Edits to a minibinder against a rose leucine-rich repeat domain

The target was a putative leucine-rich repeat domain from an L domain-containing protein of Rosa chinensis, and the binder was a 66-residue miniprotein. All structures and binding effects described here were predicted, and none was measured.

Target sequence: MRFCENLETIPSSDKLTSLRSLEIRGCNKLTCLPNGLPASSQSCNLTRLKELTIGPFCEELDAFPAFQAIPQLESLKIYGWRKLKSLPEQIQHLPSLRHMKILGFHGVEAIPEWLGNLASLEDLTIQGCASLKYLPSVEAMQRLTKLKEIDIIGCPLLEERCTEESGPELHKIRHLPFIKIGDTRIEN

Starting binder: NRRRKMSLEQVDEFIDIYRGAAEQRGDVEFFMDILADMLKLLPDYLSDEAKEEIRKAGEEFLKEHQ

Here is the predicted structure of the unmutated complex.
């Protein structure tokens, strides 16, 4: 199911309760999730939602979707663009998130420390984040006890900082079983 | 010094997502800025075929929205 920026509400219906995959494009004001609807303000109608694709966001968000309303979500793909300087902190509240792809946040310079709160995370892909220089602290990365794989592509500044010769970012992820950074593959 | 390149499928997905958002907003400059950023900031991650697809997408979008 796809929603666009002009959609003010998502109708409450039993069709939403069967939805496994949702794509929301260009919705900077996504008050239409269960939080924003009178009929569903206190409950999540997306009880079977496993996969969410959302973005691109065209400006910094005044309000972000209440991800607390979709606690069963396992996979998130989120698109940004160069004018967005931060990742939405609401992502940290997804307790079942196993797979996350962060794509096209050209203006983000650092992955935030709250990444370490994603206790179920198994795979992380960071793609096309041209200004990205910093991963979270080694302490935050070590809290991700289920994280098996990180894939970093199209992030030239972070890739440069992940070499022993160029900077200190590699040690933050050196413990992971599978690491892909540009052409480099590290298996532990 | 070969760099791992984005697959054509990954590039097509980027283009499609951003084209859809730009069409919805009626914002030609937004789409063209995204495409220019891909070409300017990530050239080593794009095959020649991917670069051509990006250029074609921009040309087609401009023609449709002039």
């Amino acid at each position: 199911m796809r929603f666009c920026e002009n959609l003010e509400t998502i109708p409450s219906s039993d069709k939403l309760t069967s939805l496994r995959s949702l794509e929301i494009r260009g919705c900077n004001k996504l008050t239409c999730l269960p939080n924003g609807l009178p009929a569903s303000s206190q409950s999540c109608n997306l009880t079977r939602l496993k996969e969410l694709t959302i973005g691109p966001f065209c400006e910094e968000l005044d309000a972000f979707p209440a991800f607390q309303a979709i606690p069963q979500l396992e996979s998130l793909k989120i698109y940004g663009w160069r004018k967005l300087k931060s990742l939405p902190e609401q992502i940290q509240h997804l307790p079942s998130l196993r797979h996350m792809k962060i794509l096209g946040f050209h203006g983000v310079e650092a992955i935030p420390e709250w990444l370490g709160n994603l206790a179920s995370l198994e795979d992380l892909t960071i793609q096309g984040c041209a200004s990205l220089k910093y991963l979270p602290s080694v302490e935050a990365m070590q809290r991700l006890t289920k994280l098996k794989e990180i894939d970093i592509i199209g992030c030239p500044l972070l890739e440069e900082r992940c070499t022993e010769e160029s900077g200190p970012e590699l040690h933050k992820i050196r413990h992971l079983p599978f690491i892909k950074i540009g052409d480099t593959r590290i298996e532990n | 010094n070969r760099r791992r390149k984005m697959s054509l499928e990954q590039v097509d997905e980027f283009i499609d997502i951003y084209r859809g958002a730009a069409e919805q907003r009626g914002d030609v400059e937004f789409f063209m800025d995204i495409l220019a950023d891909m070409l300017k900031l990530l050239p080593d991650y794009l095959s020649d075929e991917a670069k051509e697809e990006i250029r074609k997408a921009g040309e087609e979008f401009l023609k449709e929205h002039q």

The site ran across the target's strands, including Arg25, Tyr79, Gln127 and Ile153, and onto loops carrying Pro56, Trp81 and Arg82. The binder met it with an N-terminal loop and two helices. Each mutant was made from the running best, initially the starting binder, and compared with it.

The first mutant was Phe30Tyr, in the binder's second helix, where the phenylalanine lay against target Pro56, Cys58 and Trp81. It underperformed in silico. The tyrosine could not be placed reliably, but its hydroxyl may have been a poor match for this largely nonpolar patch.

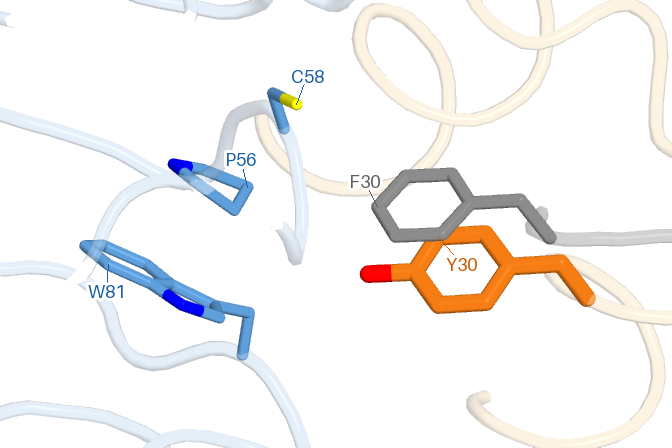
Binder edit Phe30Tyr near target Pro56, Cys58 and Trp81, with the old side chain gray, the new one orange and target residues blue. Only one of the repeated predictions is pictured each time, with dashes for its possible hydrogen bonds; the text counts only contacts that most of the models share.

Gln24Lys changed a first-helix residue that touched target Cys4 and Glu5 and hydrogen-bonded to the Glu5 backbone. The mutant was predicted to bind more weakly. The lysine's position was uncertain; possibly the neutral amide suited that backbone better than a long, charged side chain did.

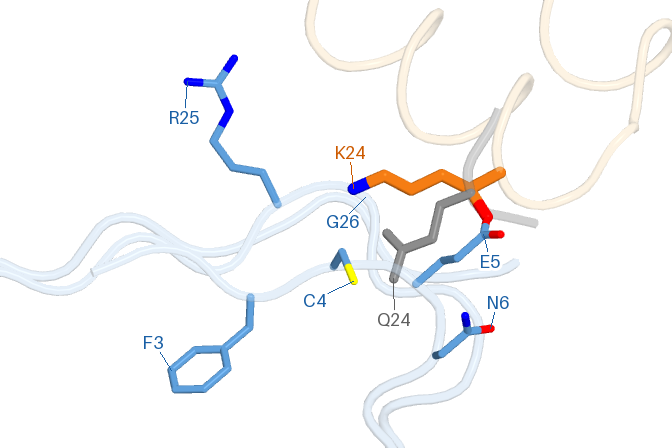
Binder edit Gln24Lys beside target Cys4, Glu5 and Asn6.

Gly20Asp added a side chain where the first helix had no consistent contact with the target. It was predicted to be helpful and became the running best. The aspartate rested against target Arg25 and formed a salt bridge with it, so the gain probably came from pairing with a nearby positive charge.

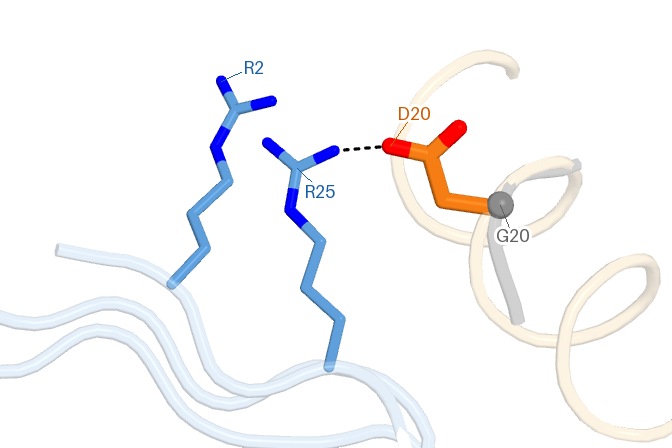
Binder edit Gly20Asp with target Arg2 and Arg25.

Asp33Glu lengthened a second-helix acid that leaned on target Arg82 and made a salt bridge to it. This was expected to hurt. The glutamate kept both interactions, while binder Asp20 lost its packing against target Arg25. The extra length seemed to buy nothing, though the local contacts did not explain the decline.

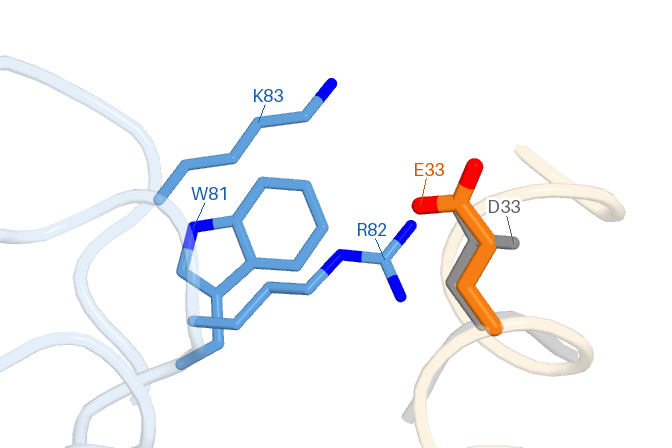
Binder edit Asp33Glu with target Trp81, Arg82 and Lys83.

One turn along, Asp37Ser replaced another salt-bridge partner of target Arg82, which also touched target His106. The mutant was expected to be a much weaker binder. No dependable placement emerged for the serine, but a short, neutral side chain cannot form a salt bridge, which suggested that the charge mattered.

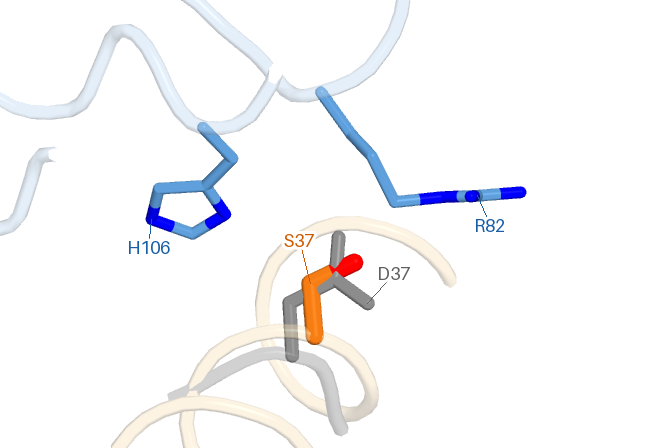
Binder edit Asp37Ser near target Arg82 and His106.

Ile17Ser altered a first-helix residue lying against target Arg25 and Tyr79. It was predicted to be harmful. The serine hydrogen-bonded to that arginine and still touched the tyrosine, but binder Glu13 and Phe14 stopped packing on Tyr79, and Asp20 on Arg25. New contacts elsewhere apparently did not make up for the lost nonpolar bulk.

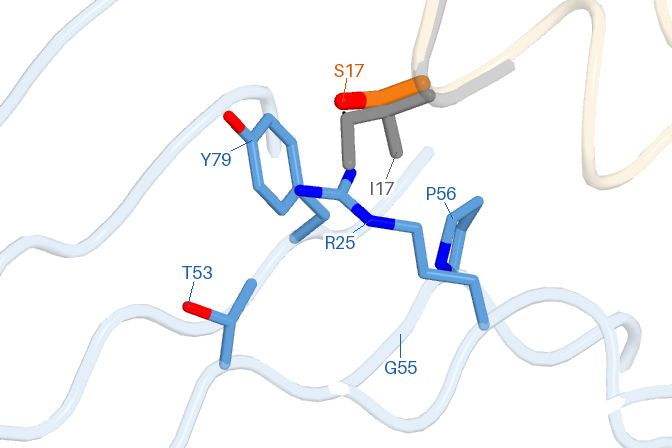
Binder edit Ile17Ser with target Arg25, Pro56 and Tyr79.

Ile17Phe exchanged the same isoleucine, between target Arg25 and Tyr79, for an aromatic residue. This mutant outperformed the running best in silico and took its place, with Asp20 retained. The ring kept both neighbors and also reached target Thr53, Ile54, Gly55 and Pro56. It probably filled a surface that isoleucine had only partly covered, although binder Glu13 and Phe14 again lost their packing on Tyr79.

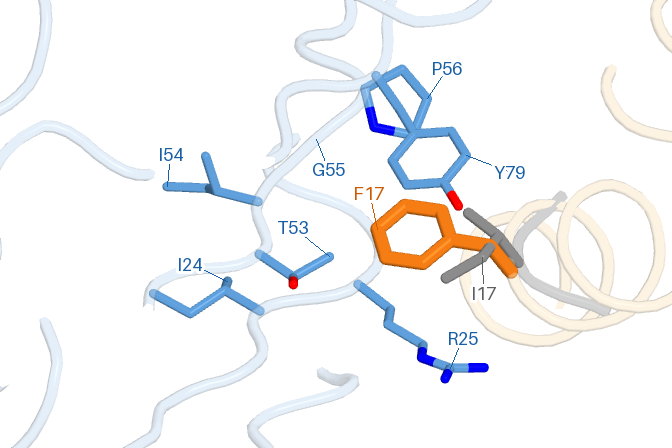
Binder edit Ile17Phe among target Arg25, Thr53, Ile54, Gly55, Pro56 and Tyr79.

Ala21Glu came at a first-helix position that only grazed target Arg25, Gly26 and Pro56. Binding was predicted to be far weaker. The glutamate pressed against Pro56 without finding a salt bridge, so it likely brought an unpaired charge into a confined space.

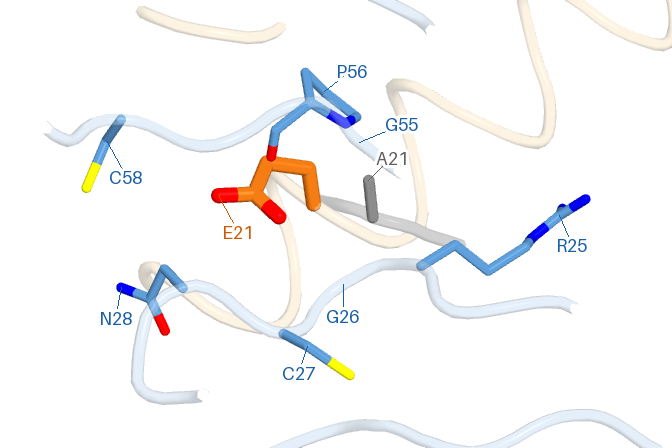
Binder edit Ala21Glu near target Arg25, Gly26 and Pro56.

In the second helix, Leu42Asn replaced a leucine resting on target Gly128, Ala130 and Gly154. It underperformed by a wide margin in silico. The asparagine only brushed target Gly128, Gly154 and Pro156. Binder Arg3 also lost its salt bridge to target Glu159, and binder Met6 and Gln10 lost contacts with target Gln127. A surface of such small residues probably needed a nonpolar side chain to cover it.

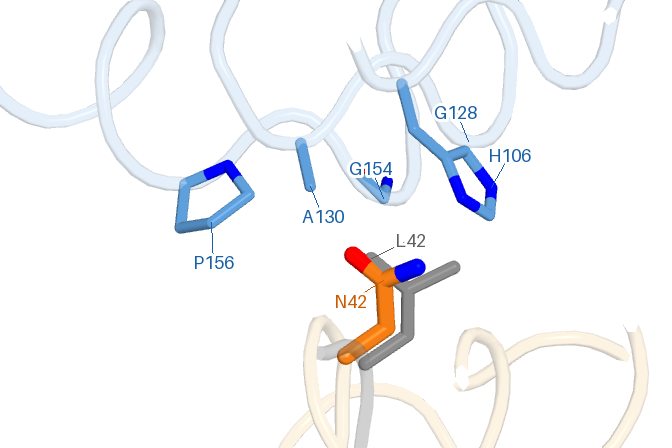
Binder edit Leu42Asn over target Gly128, Ala130, Gly154 and Pro156.

Arg25Glu reversed the charge of the binder's own Arg25, a first-helix residue touching target Cys58. It was predicted to be harmless but no improvement, and was not kept. The glutamate lay loosely near target Glu5, Asn6 and Asn28, suggesting that neither the charge nor the Cys58 contact contributed much.

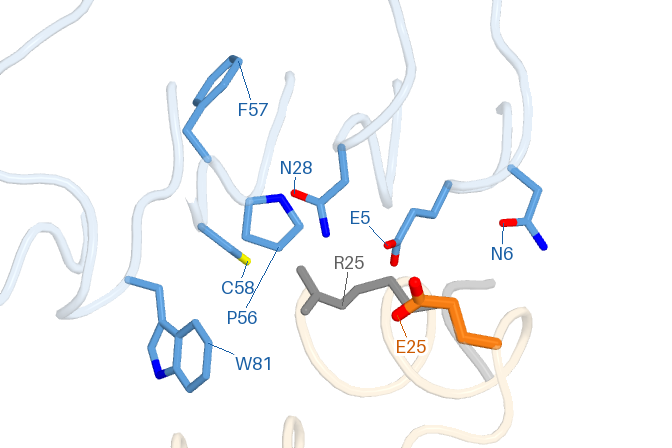
Binder edit Arg25Glu with target Glu5, Asn6, Asn28 and Cys58.

Ala21Tyr returned to the alanine that skimmed target Arg25, Gly26 and Pro56. The result was expected to be a weaker binder. Yet the tyrosine packed against target Gly26, Asn28, Pro56 and Cys58 and hydrogen-bonded to Asn28, while binder Phe14 lost contact with target Gln127. Taken with the glutamate, this suggested that larger side chains here disturbed the seating of the helix, even when they added contacts.

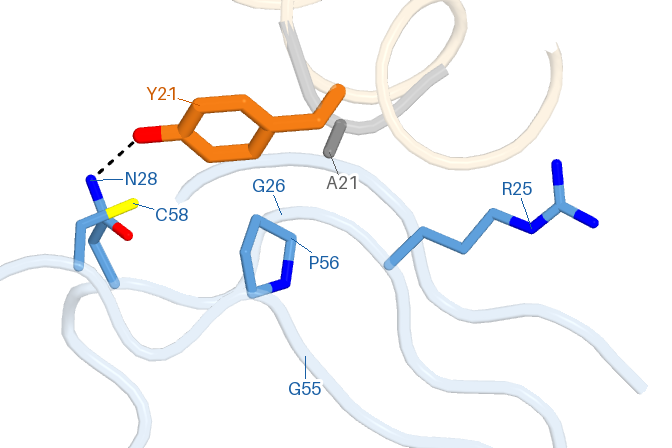
Binder edit Ala21Tyr with target Gly26, Asn28, Pro56 and Cys58.

Arg4Phe fell in the binder's N-terminal loop. The arginine formed a salt bridge with target Asp151, lay on Ile153 and hydrogen-bonded to the Gly182 backbone, though it sat near the target's positive Lys180 and Arg185. The edit was expected to hurt badly. The phenylalanine's placement was unresolved, but its ring could supply neither the salt bridge nor a side-chain hydrogen bond, which likely outweighed any relief of repulsion.

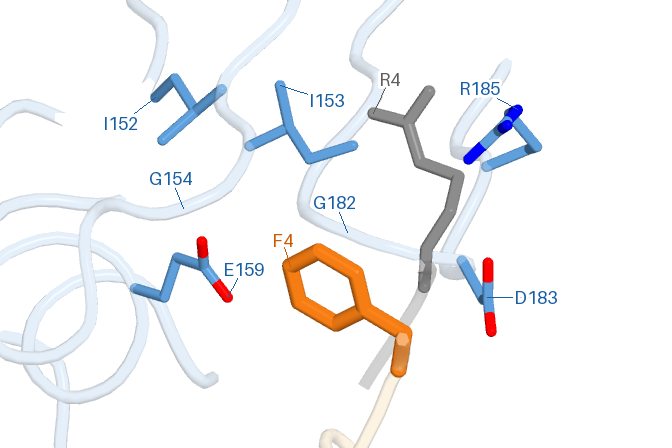
Binder edit Arg4Phe near target Ile153, Gly182, Asp183 and Arg185.

Asp33Glu was tried again, now with Phe17 in the binder and the aspartate still paired with target Arg82. This time predicted binding was about unchanged, and the running best stood. The glutamate made only glancing contact with target Trp81 and Arg82. Losing the salt bridge at little cost suggested that it mattered less than the one from binder Asp37.

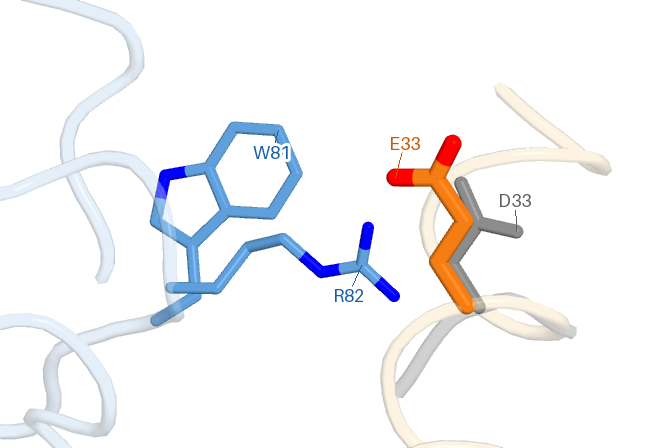
Binder edit Asp33Glu beside target Trp81 and Arg82.

Phe17Met replaced the ring that spanned target Arg25, Thr53 through Pro56, and Tyr79. The mutant underperformed in silico. Methionine held on to Arg25, Pro56 and Tyr79 but not to Thr53, Ile54 or Gly55. Together with serine and isoleucine, it pointed to a preference for a broad, flat side chain over one that was merely nonpolar.

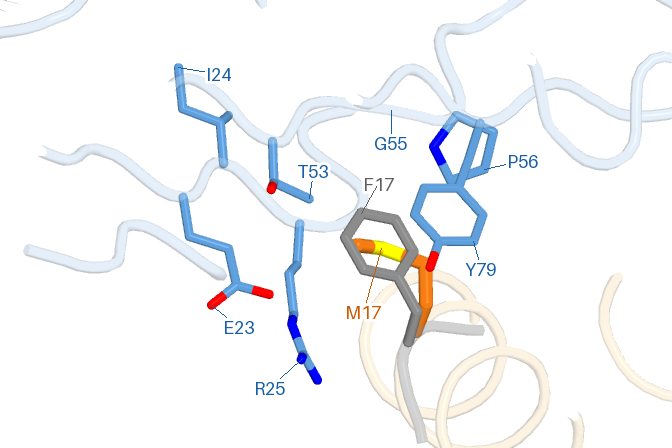
Binder edit Phe17Met with target Arg25, Thr53, Gly55, Pro56 and Tyr79.

Met6Ile changed a residue of the N-terminal loop that lay against target Gln127 and Ile153. The mutant was predicted to bind more tightly and became the running best. Isoleucine kept the same partners. Binder Arg3 and Arg4 gained contacts with target Asp183, and binder Phe14 regained Tyr79, while binder Gln10 lost its hydrogen bond to Gln127. The stiffer, branched side chain may have steadied the loop.

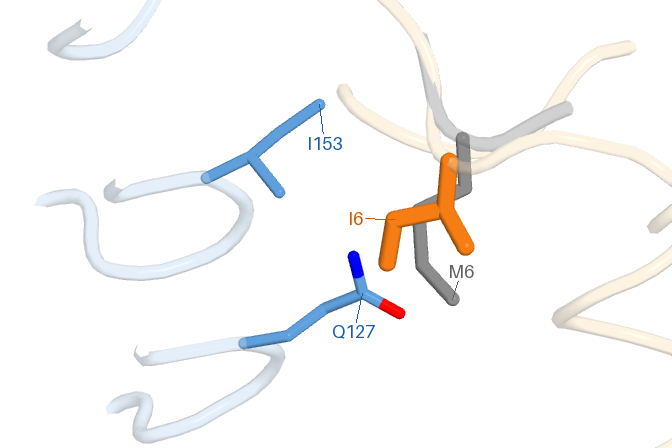
Binder edit Met6Ile against target Gln127 and Ile153.

The best design overall carried Met6Ile, Ile17Phe and Gly20Asp. It far outperformed the starting binder in silico, and its interface was predicted with confidence.

Final binder: NRRRKISLEQVDEFIDFYRDAAEQRGDVEFFMDILADMLKLLPDYLSDEAKEEIRKAGEEFLKEHQ

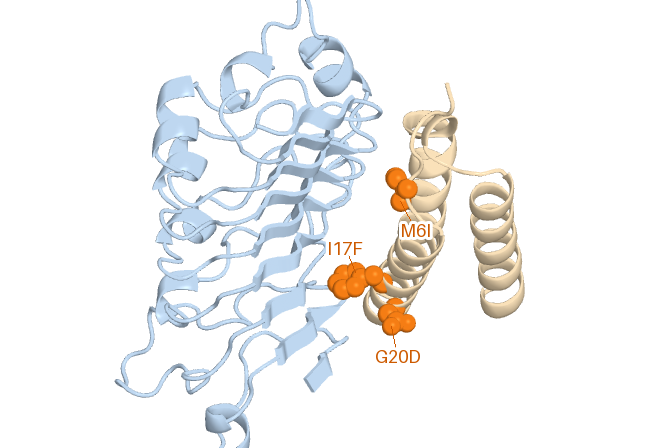
The final complex, with the target pale blue, the binder pale orange and the side chains that differ from the start as orange spheres.

Against this target, the predictions favored a nonpolar interface supported by well-placed charges. On the binder, that meant phenylalanine at 17 between target Arg25 and Tyr79, phenylalanine at 30 by Pro56 and Trp81, leucine at 42 over Gly128, Ala130 and Gly154, and isoleucine at 6 against Gln127 and Ile153. The favored charge pairs were binder Arg4 with target Asp151, binder Asp20 with target Arg25, and binder Asp37 with target Arg82. Binder Phe14, Tyr18 and Tyr45 also made broad contacts but were not tested.

The predictions also favored keeping alanine at binder position 21, glutamine at 24 and aspartate at 33, while position 25 tolerated either charge. They weighed most heavily against removing the charge at 4 or 37, putting an acid at 21 and making 42 polar, and also against a small or flexible side chain at 17 or an added hydroxyl at 30.